# A helical minibinder on a cupin domain

The surface covered by this binder combined strands, a short helical stretch and several loops, with hydrophobic side chains in the middle and acidic ones around the edges. It belonged to a cupin domain-containing protein from Alphaproteobacteria. The 91-residue minibinder lay across it mainly through its third helix.

Target sequence: MAKVIRVSDKSDIQEAPGLDAVAELGIEYGVLAEMPARGLSFAKGRVPSGGTVPMHAGPGDYALFVTAGSGFLTLYNAEGAETDRLRYAPGDLILFPPNSQHGWINDAETDFEWFGVDIAAG

Starting binder: SQEEMERYIQRQIAKLEKILRKAEKDLAKLKFKKVKKALKKLFAGLDAIKELASRANPKVKRQYARLSNAIFPVLMQYHKAARRARLAAAQ

Predicted starting complex, target first:
Amino acid sequence: MAKVIRVSDKSDIQEAPGLDAVAELGIEYGVLAEMPARGLSFAKGRVPSGGTVPMHAGPGDYALFVTAGSGFLTLYNAEGAETDRLRYAPGDLILFPPNSQHGWINDAETDFEWFGVDIAAG
Amino acid sequence: SQEEMERYIQRQIAKLEKILRKAEKDLAKLKFKKVKKALKKLFAGLDAIKELASRANPKVKRQYARLSNAIFPVLMQYHKAARRARLAAAQ
């Protein structure tokens, strides 16, 4: 059966209550839906105004669509040194190949929010 | 010496990798208290050697970065699984 899930910061529909704090990274994160047989997970995330997220990477592909806020995506080389800062804005699609080391700087007065699709490594 | 520092860092990374592997096994068994404790040790251990690792040779720097990144999927799976268990218990 088809399912409608609103992703915006004003969503009336969620898979589970609210977003959970992932304090170790400085993000709030909530899974909206999963297709385990396809290795897919759909989620929303948030970095509060003024927040930063340290370097991290996932083993699969991740597609991230910015739903609110502007700030910086930080990129890192294999040694963990920052090599680039790329500005993001609402409507941007950001694609992360496996093991893409990155972080975030939300230097704005508003929250950075996104919708993301995690594609399991296979 | 530089070489002694780098050997120290590599020993610490190896210890943390063992903690990470154990956390993966405990998470598969839904032993959330053990996984939470392991994650705390992992982040504290990375913090403790962060400045030294930043001054190490490129190989050791890459080892540190690789370990740091490897914690992320375990951290996220822990939060997802712990949330699912809490919600199931509340029904």
């Amino acid at each position: 059966m088809a399912k409608v899930i609103r992703v915006s910061d004003k969503s009336d529909i969620q898979e589970a209550p609210g977003l959970d704090a992932v304090a170790e990274l400085g993000i709030e994160y909530g899974v909206l839906a999963e297709m385990p047989a396809r290795g897919l997970s759909f989620a929303k995330g948030r970095v509060p105004s003024g927040g930063t997220v340290p370097m991290h990477a996932g083993p699969g592909d991740y597609a991230l669509f910015v739903t609110a806020g502007s700030g910086f995506l930080t990129l890192y080389n294999a040694e963990g040194a920052e090599t680039d800062r790329l500005r993001y804005a609402p409507g941007d699609l950001i694609l992360f190949p496996p093991n893409s080391q990155h972080g975030w700087i939300n230097d704005a007065e508003t929250d950075f929010e996104w919708f993301g699709v995690d594609i399991a490594a296979g | 010496s530089q070489e002694e520092m780098e050997r120290y860092i590599q020993r610490q990374i190896a210890k943390l990798e063992k903690i990470l592997r154990k956390a993966e096994k405990d998470l598969a068994k839904l032993k959330f208290k053990k996984v939470k404790k392991a994650l705390k040790k992992l982040f504290a251990g990375l913090d403790a050697i962060k400045e030294l690792a930043s001054r190490a040779n490129p190989k050791v720097k890459r080892q540190y970065a690789r370990l740091s990144n490897a914690i992320f999927p375990v951290l996220m799976q822990y939060h997802k699984a712990a949330r699912r268990a809490r919600l199931a218990a509340a029904q």

All structures were modelled, and the effects on binding were predicted from those models, not measured. Each round applied swaps to the reference, the best design up to that point.

## Along the binder's helices

Round 1 combined R62Y, L75K and M76W. Binder Arg62 had formed a salt bridge with target Glu79, while Leu75 and Met76 had rested on the patch around target Val22. The variant was predicted to bind far more weakly than the reference. It could not be placed reliably, perhaps because a charge and a bulky ring had entered a close-fitting hydrophobic site.

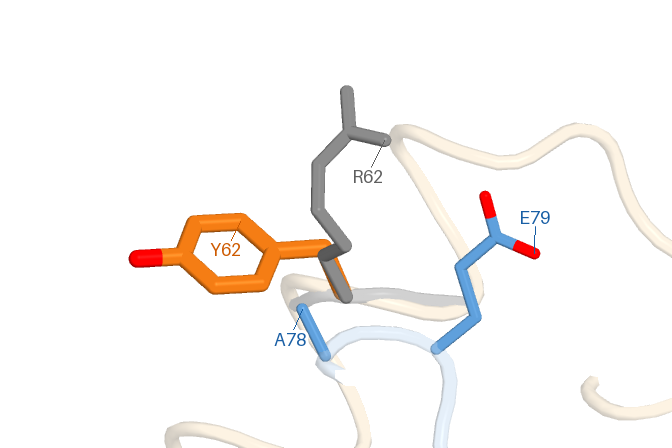
R62Y near target Ala78 and Glu79, laid onto the reference pose, with the old side chain gray, the new one orange and target residues blue. Dashes in these pictures mark polar contacts in a single prediction; the text goes by what most predictions agree on, which may be fewer bonds.

Round 2 made A65T, M76R and R84H. Binder Ala65 had grazed target Met55, Met76 had touched target Val22 and Tyr29, and Arg84 had paired with target Glu34. Relative to the reference, predicted binding deteriorated sharply. No trustworthy pose emerged; charge at position 76 was one plausible cause among the three swaps.

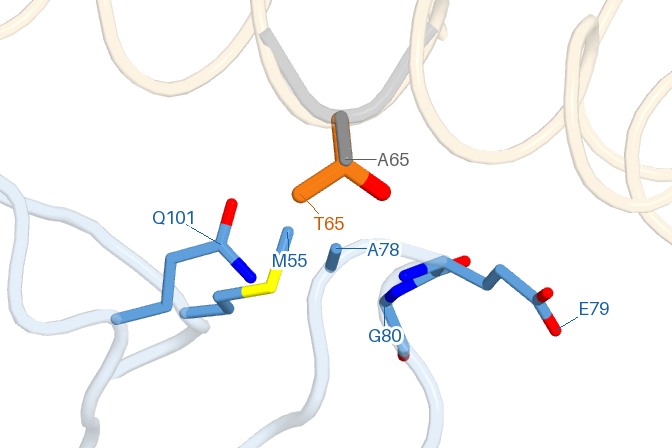
A65T near target Met55 and Gln101, laid onto the reference pose.

Round 3 tried F43Y, P58K and R84H. Binder Phe43 had leaned on target Glu24, Pro58 had brushed target Glu79, and Arg84 had bridged to target Glu34. As a result, predicted affinity was neither gained nor lost. Tyr43 kept its contact, Lys58 met Glu79, and His84 made no lasting contact, suggesting that the Glu34 bridge was dispensable here.

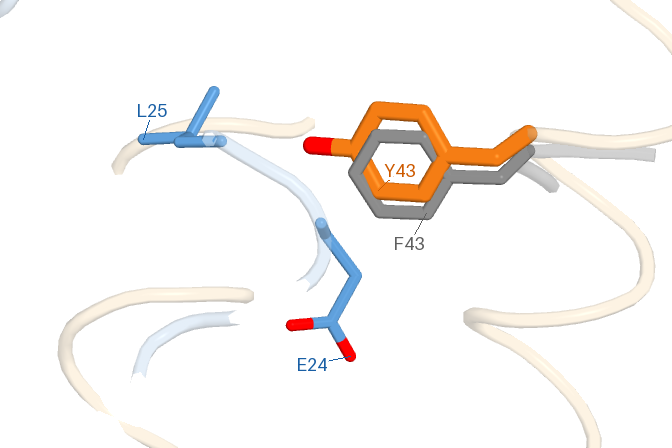
F43Y beside target Glu24 and Leu25.

Round 4 introduced P58A, F72L and R83D. Binder Pro58 had skimmed target Glu79, Phe72 had covered target Leu25 and His56 through Gly58, and Arg83 had engaged target Asp20 and the preceding loop backbone. After these swaps, the binder showed a large predicted loss in affinity. Ala58 touched Glu79, Leu72 reached only Ala57, and Asp83 sat near Asp20. Charge repulsion and reduced packing probably both contributed.

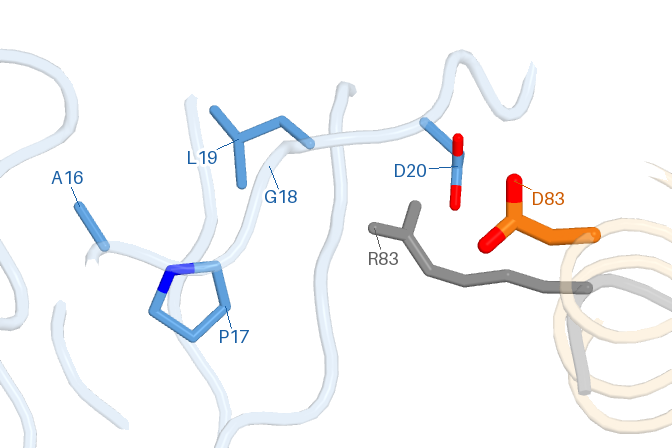
R83D beside target Ala16 through Asp20.

Round 5 made I13V in the binder's first helix, where Ile13 had no persistent target contact. When this swap entered the reference, predicted binding was essentially unchanged. Val13 also stayed clear of the target, which likely explained the tolerance.

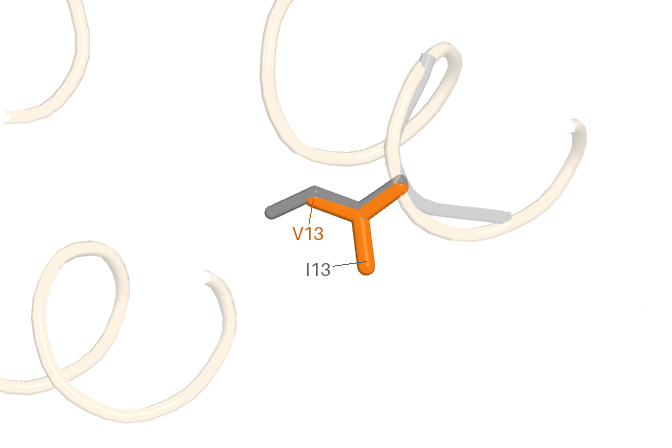
I13V, with no target residue near enough to draw.

Round 6 combined F43S, L75R and R83K. Binder Phe43 and Leu75 had both touched target Glu24, Leu75 also meeting Val22 and Leu25, and Arg83 had held target Asp20. The variant was predicted to bind much more weakly than the reference. Its placement was uncertain. Position 75 had again received a charge, and lysine offers fewer hydrogen-bond donors than arginine, but neither explanation was isolated.

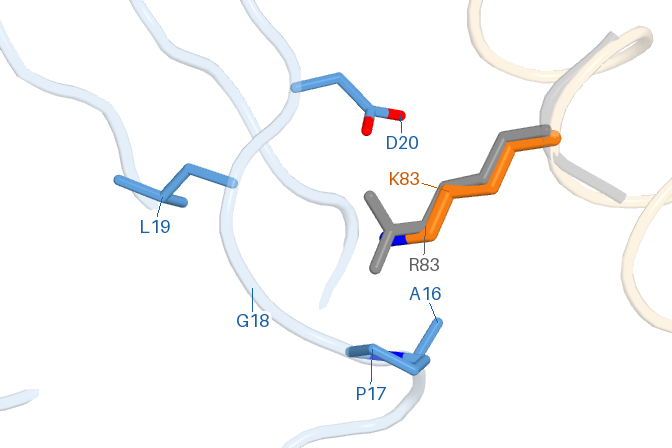
R83K near target Ala16 through Asp20, laid onto the reference pose.

## Around the target's Met55 loop

Round 7 made S68I, replacing a binder serine that had only grazed target Met55. Relative to the reference, predicted binding improved. Ile68 settled against Met55, its larger nonpolar side chain apparently covering methionine surface that serine could not. This design became the reference.

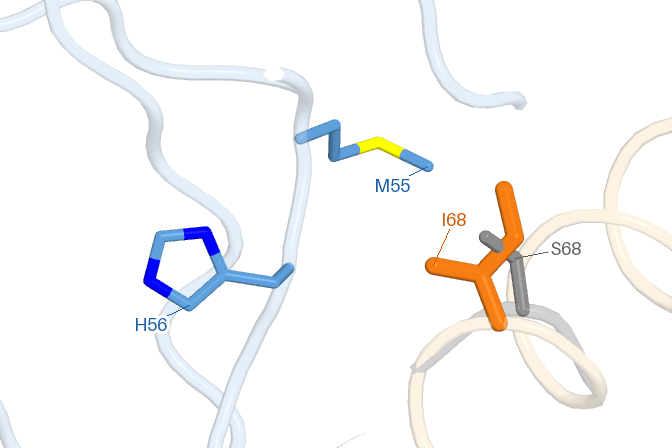
S68I beside target Met55 and His56.

Round 8 tried R62Y, A65R and R86Q. Binder Arg62 and Arg86 had formed salt bridges with target Glu79 and Asp20, respectively, and Ala65 had sat loosely near target Met55. These swaps cost a great deal of predicted affinity. Arg65 hydrogen-bonded to target Gln101 and the Ala78 backbone, but both bridges vanished and binder Asn69 lost packing contacts. The new bonds apparently could not compensate.

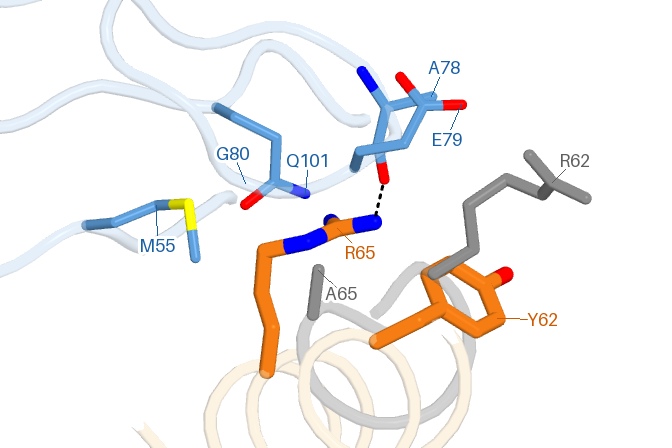
A65R and R62Y near target Met55, Ala78, Glu79 and Gln101.

Round 9 introduced F72Q, R83M and R86E. Binder Phe72 had lain against target Leu25 and His56, while both arginines had paired with target Asp20. Afterward, the binder showed a steep predicted loss against the reference. No dependable pose was found. The swaps had removed an aromatic ring and turned the charge facing Asp20 negative, either of which could have mattered.

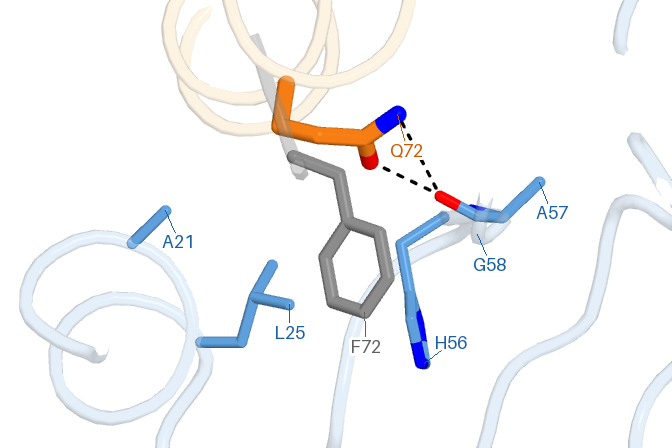
F72Q near target Leu25, His56 and Ala57.

Round 10 combined P58A, A65N and P73Y. Binder Pro58 had touched target Glu79, Ala65 had brushed target Met55, and Pro73 had rested on target Pro59. When these entered the reference, predicted binding was improved. Asn65 contacted Met55 and hydrogen-bonded to the backbone of target Ala78 and Glu79, while Ala58 and Tyr73 kept the old partners. Binder Ile68 lost its Met55 contact. The new hydrogen bonds may have helped, as may removing helix-disrupting prolines, but the credit could not be divided. All three swaps were carried forward.

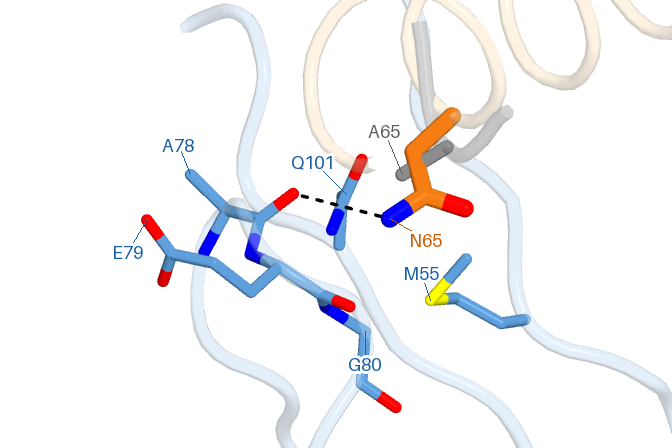
A65N near target Met55, Ala78 and Glu79.

## The middle of the interface and its surroundings

Round 11 made M76R alone. Binder Met76 had nestled among target Val22, Leu25, Ile27 and Tyr29. The variant was predicted to bind far more weakly than the reference. Arg76 kept Tyr29 and bridged to target Asp118, but the binder shifted, and its Lys61 and Arg62 lost packing against target Glu79. A salt bridge seemed a poor exchange for a hydrophobic fit, consistent with round 2.

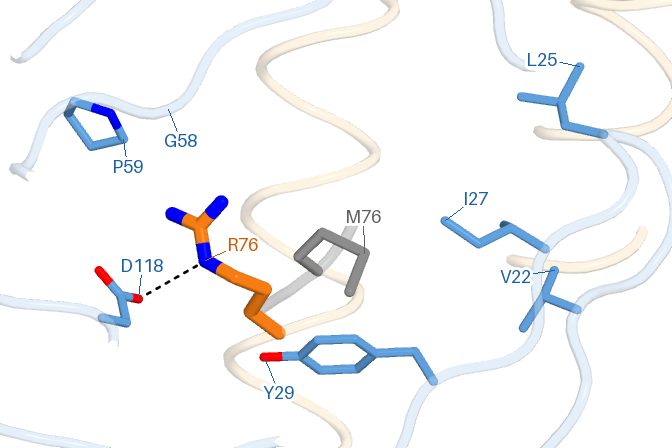
M76R among target Val22, Leu25, Ile27, Tyr29 and Asp118.

Round 12 tried F72Y, where binder Phe72 had contacted target Glu24, Leu25, Pro54 and His56. Predicted binding stayed level with the reference. Tyr72 kept most of that packing and hydrogen-bonded to the Glu24 backbone. The ring probably did the work, with no net benefit from the hydroxyl.

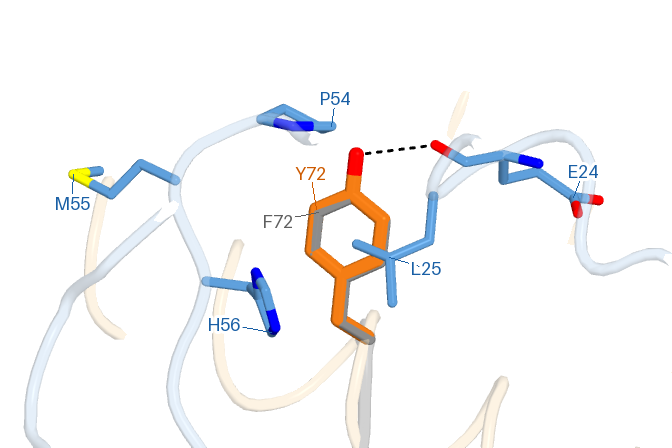
F72Y between target Glu24, Leu25 and His56.

Round 13 made V74L, at a binder position without lasting target contact. Predicted affinity neither rose nor fell as a result. Leu74 made no lasting contact either, so its extra bulk presumably had nothing to act on.

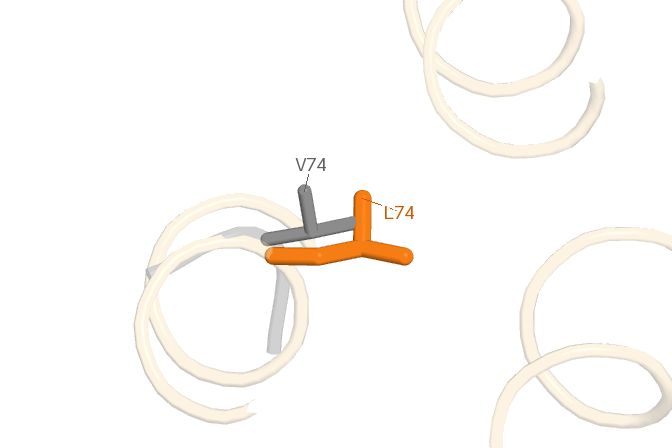
V74L, with no target residue within drawing range.

Round 14 combined F72V, H79W and K80Y. Binder Phe72 had spanned target Leu25 and His56, His79 had touched target Val22, and Lys80 had met target Val31 and Asp118. After these swaps, the binder showed a predicted loss in affinity. Trp79 spread across target Asp20, Val22, Tyr29 and Val31, but Val72 covered less surface and Tyr80 lacked the Asp118 bridge. Losing the ring at 72 may have outweighed the tryptophan's contacts.

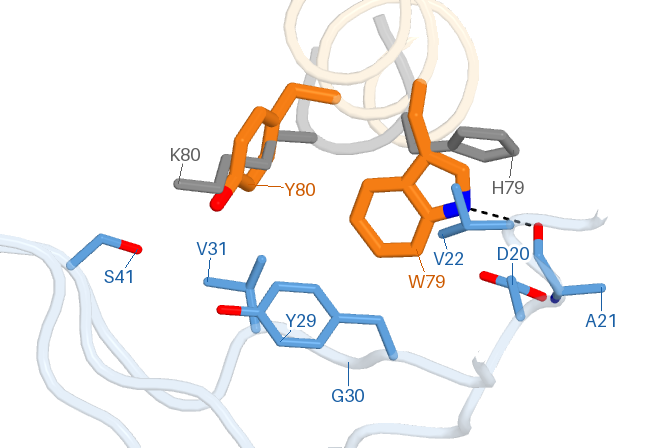
H79W and K80Y near target Val22, Tyr29 and Val31.

## The rim of the interface

Round 15 made L87N. Binder Leu87 had touched target Ala16 at the start, but no longer did so steadily. With this swap in the reference, predicted binding was left about the same. Asn87 found no stable partner, suggesting that this position contributed little.

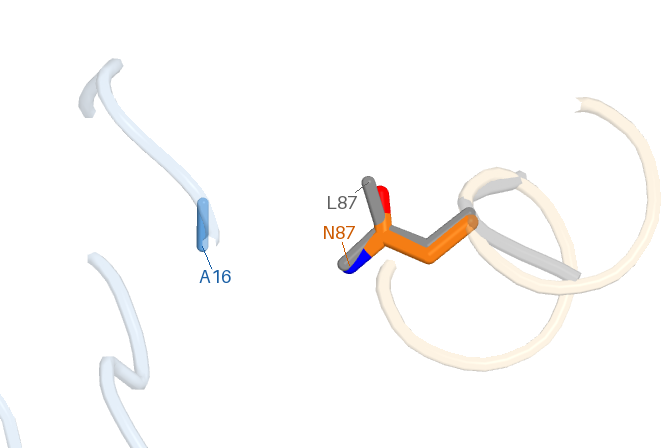
L87N near target Ala16.

Round 16 tried K80N, replacing the binder lysine that touched target Val31 and bridged to Asp118. Variant and reference were predicted to bind about equally. Asn80 kept Val31 without the bridge, which therefore seemed expendable and was an unlikely explanation for round 14.

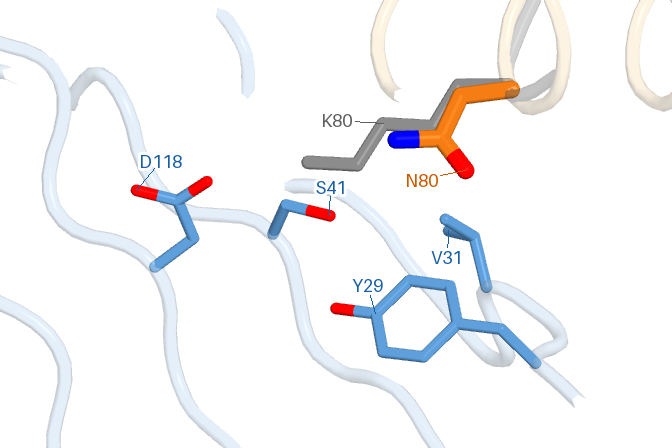
K80N near target Val31 and Asp118.

Round 17 introduced A58M, K61L and N65E. Binder Ala58 and Lys61 had touched target Glu79, and Asn65 had hydrogen-bonded to that loop's backbone. Relative to the reference, predicted binding deteriorated greatly. Met58 and Leu61 still touched Glu79, but Glu65 kept only target Met55, and binder Arg62 lost its salt bridge. Glutamate cannot donate asparagine's hydrogen bonds, and the more negative binder surface probably suited this acidic loop poorly.

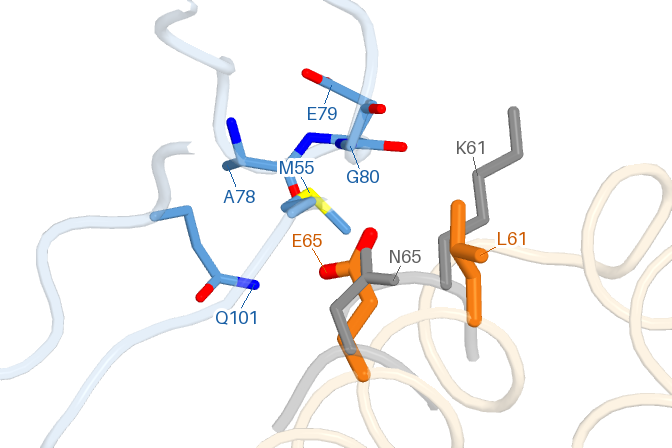
N65E and K61L near target Met55, Ala78 and Glu79.

Round 18 made F43K in the binder's second helix, where Phe43 had leaned on target Glu24. As a result, predicted affinity was lost. Lys43 touched Glu24 without forming a salt bridge, and binder Met76 lost contact with target Val22. Since tyrosine had been tolerated in round 3, a ring here may have helped seat the neighbouring side chains.

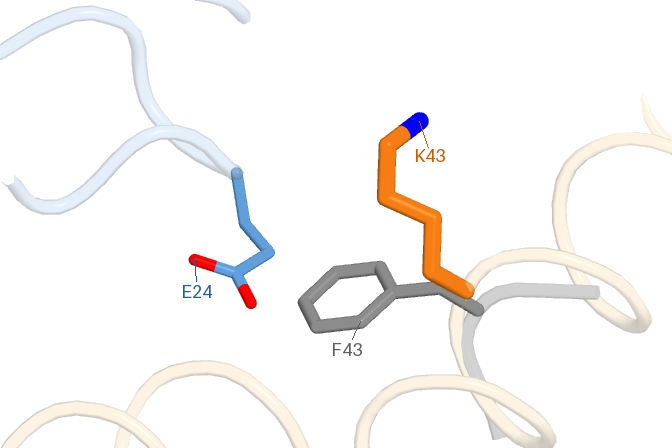
F43K beside target Glu24.

## What the target asked of a binder

The best design came from round 10 and carried P58A, A65N, S68I and P73Y. It was predicted to bind better than the start, with a confidently modelled interface.

Final binder: SQEEMERYIQRQIAKLEKILRKAEKDLAKLKFKKVKKALKKLFAGLDAIKELASRANAKVKRQYNRLINAIFYVLMQYHKAARRARLAAAQ

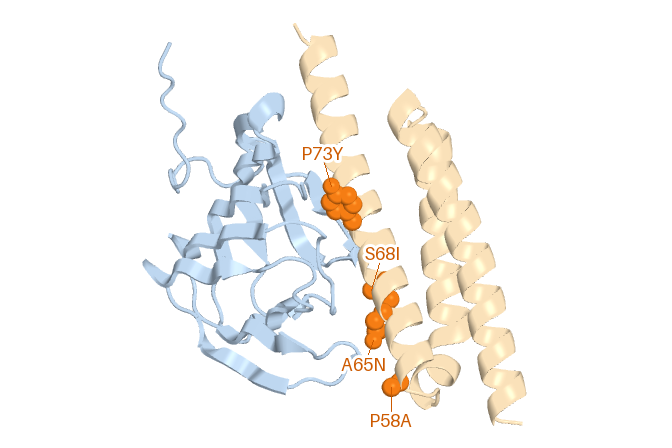
The final complex, with the target pale blue, the binder pale orange and side chains changed from the start as orange spheres.

The predictions favored a hydrophobic centre: binder Met76 against target Val22, Leu25, Ile27 and Tyr29, Leu75 beside it, and aromatic rings at binder positions 72 and 43. Isoleucine was preferred to serine at 68, near target Met55. Around this centre, they favored designs with binder Arg83 and Arg86 facing target Asp20, Arg62 facing Glu79, and Asn65 bonding to that loop's backbone, although these positions were only changed alongside others. Binder positions 13, 74, 80, 84 and 87 tolerated the swaps tried.

The predictions argued against arginine at 76 and lysine at 43, and, less directly, against charge at 75, smaller side chains at 72, and acidic residues facing the target's acidic rim.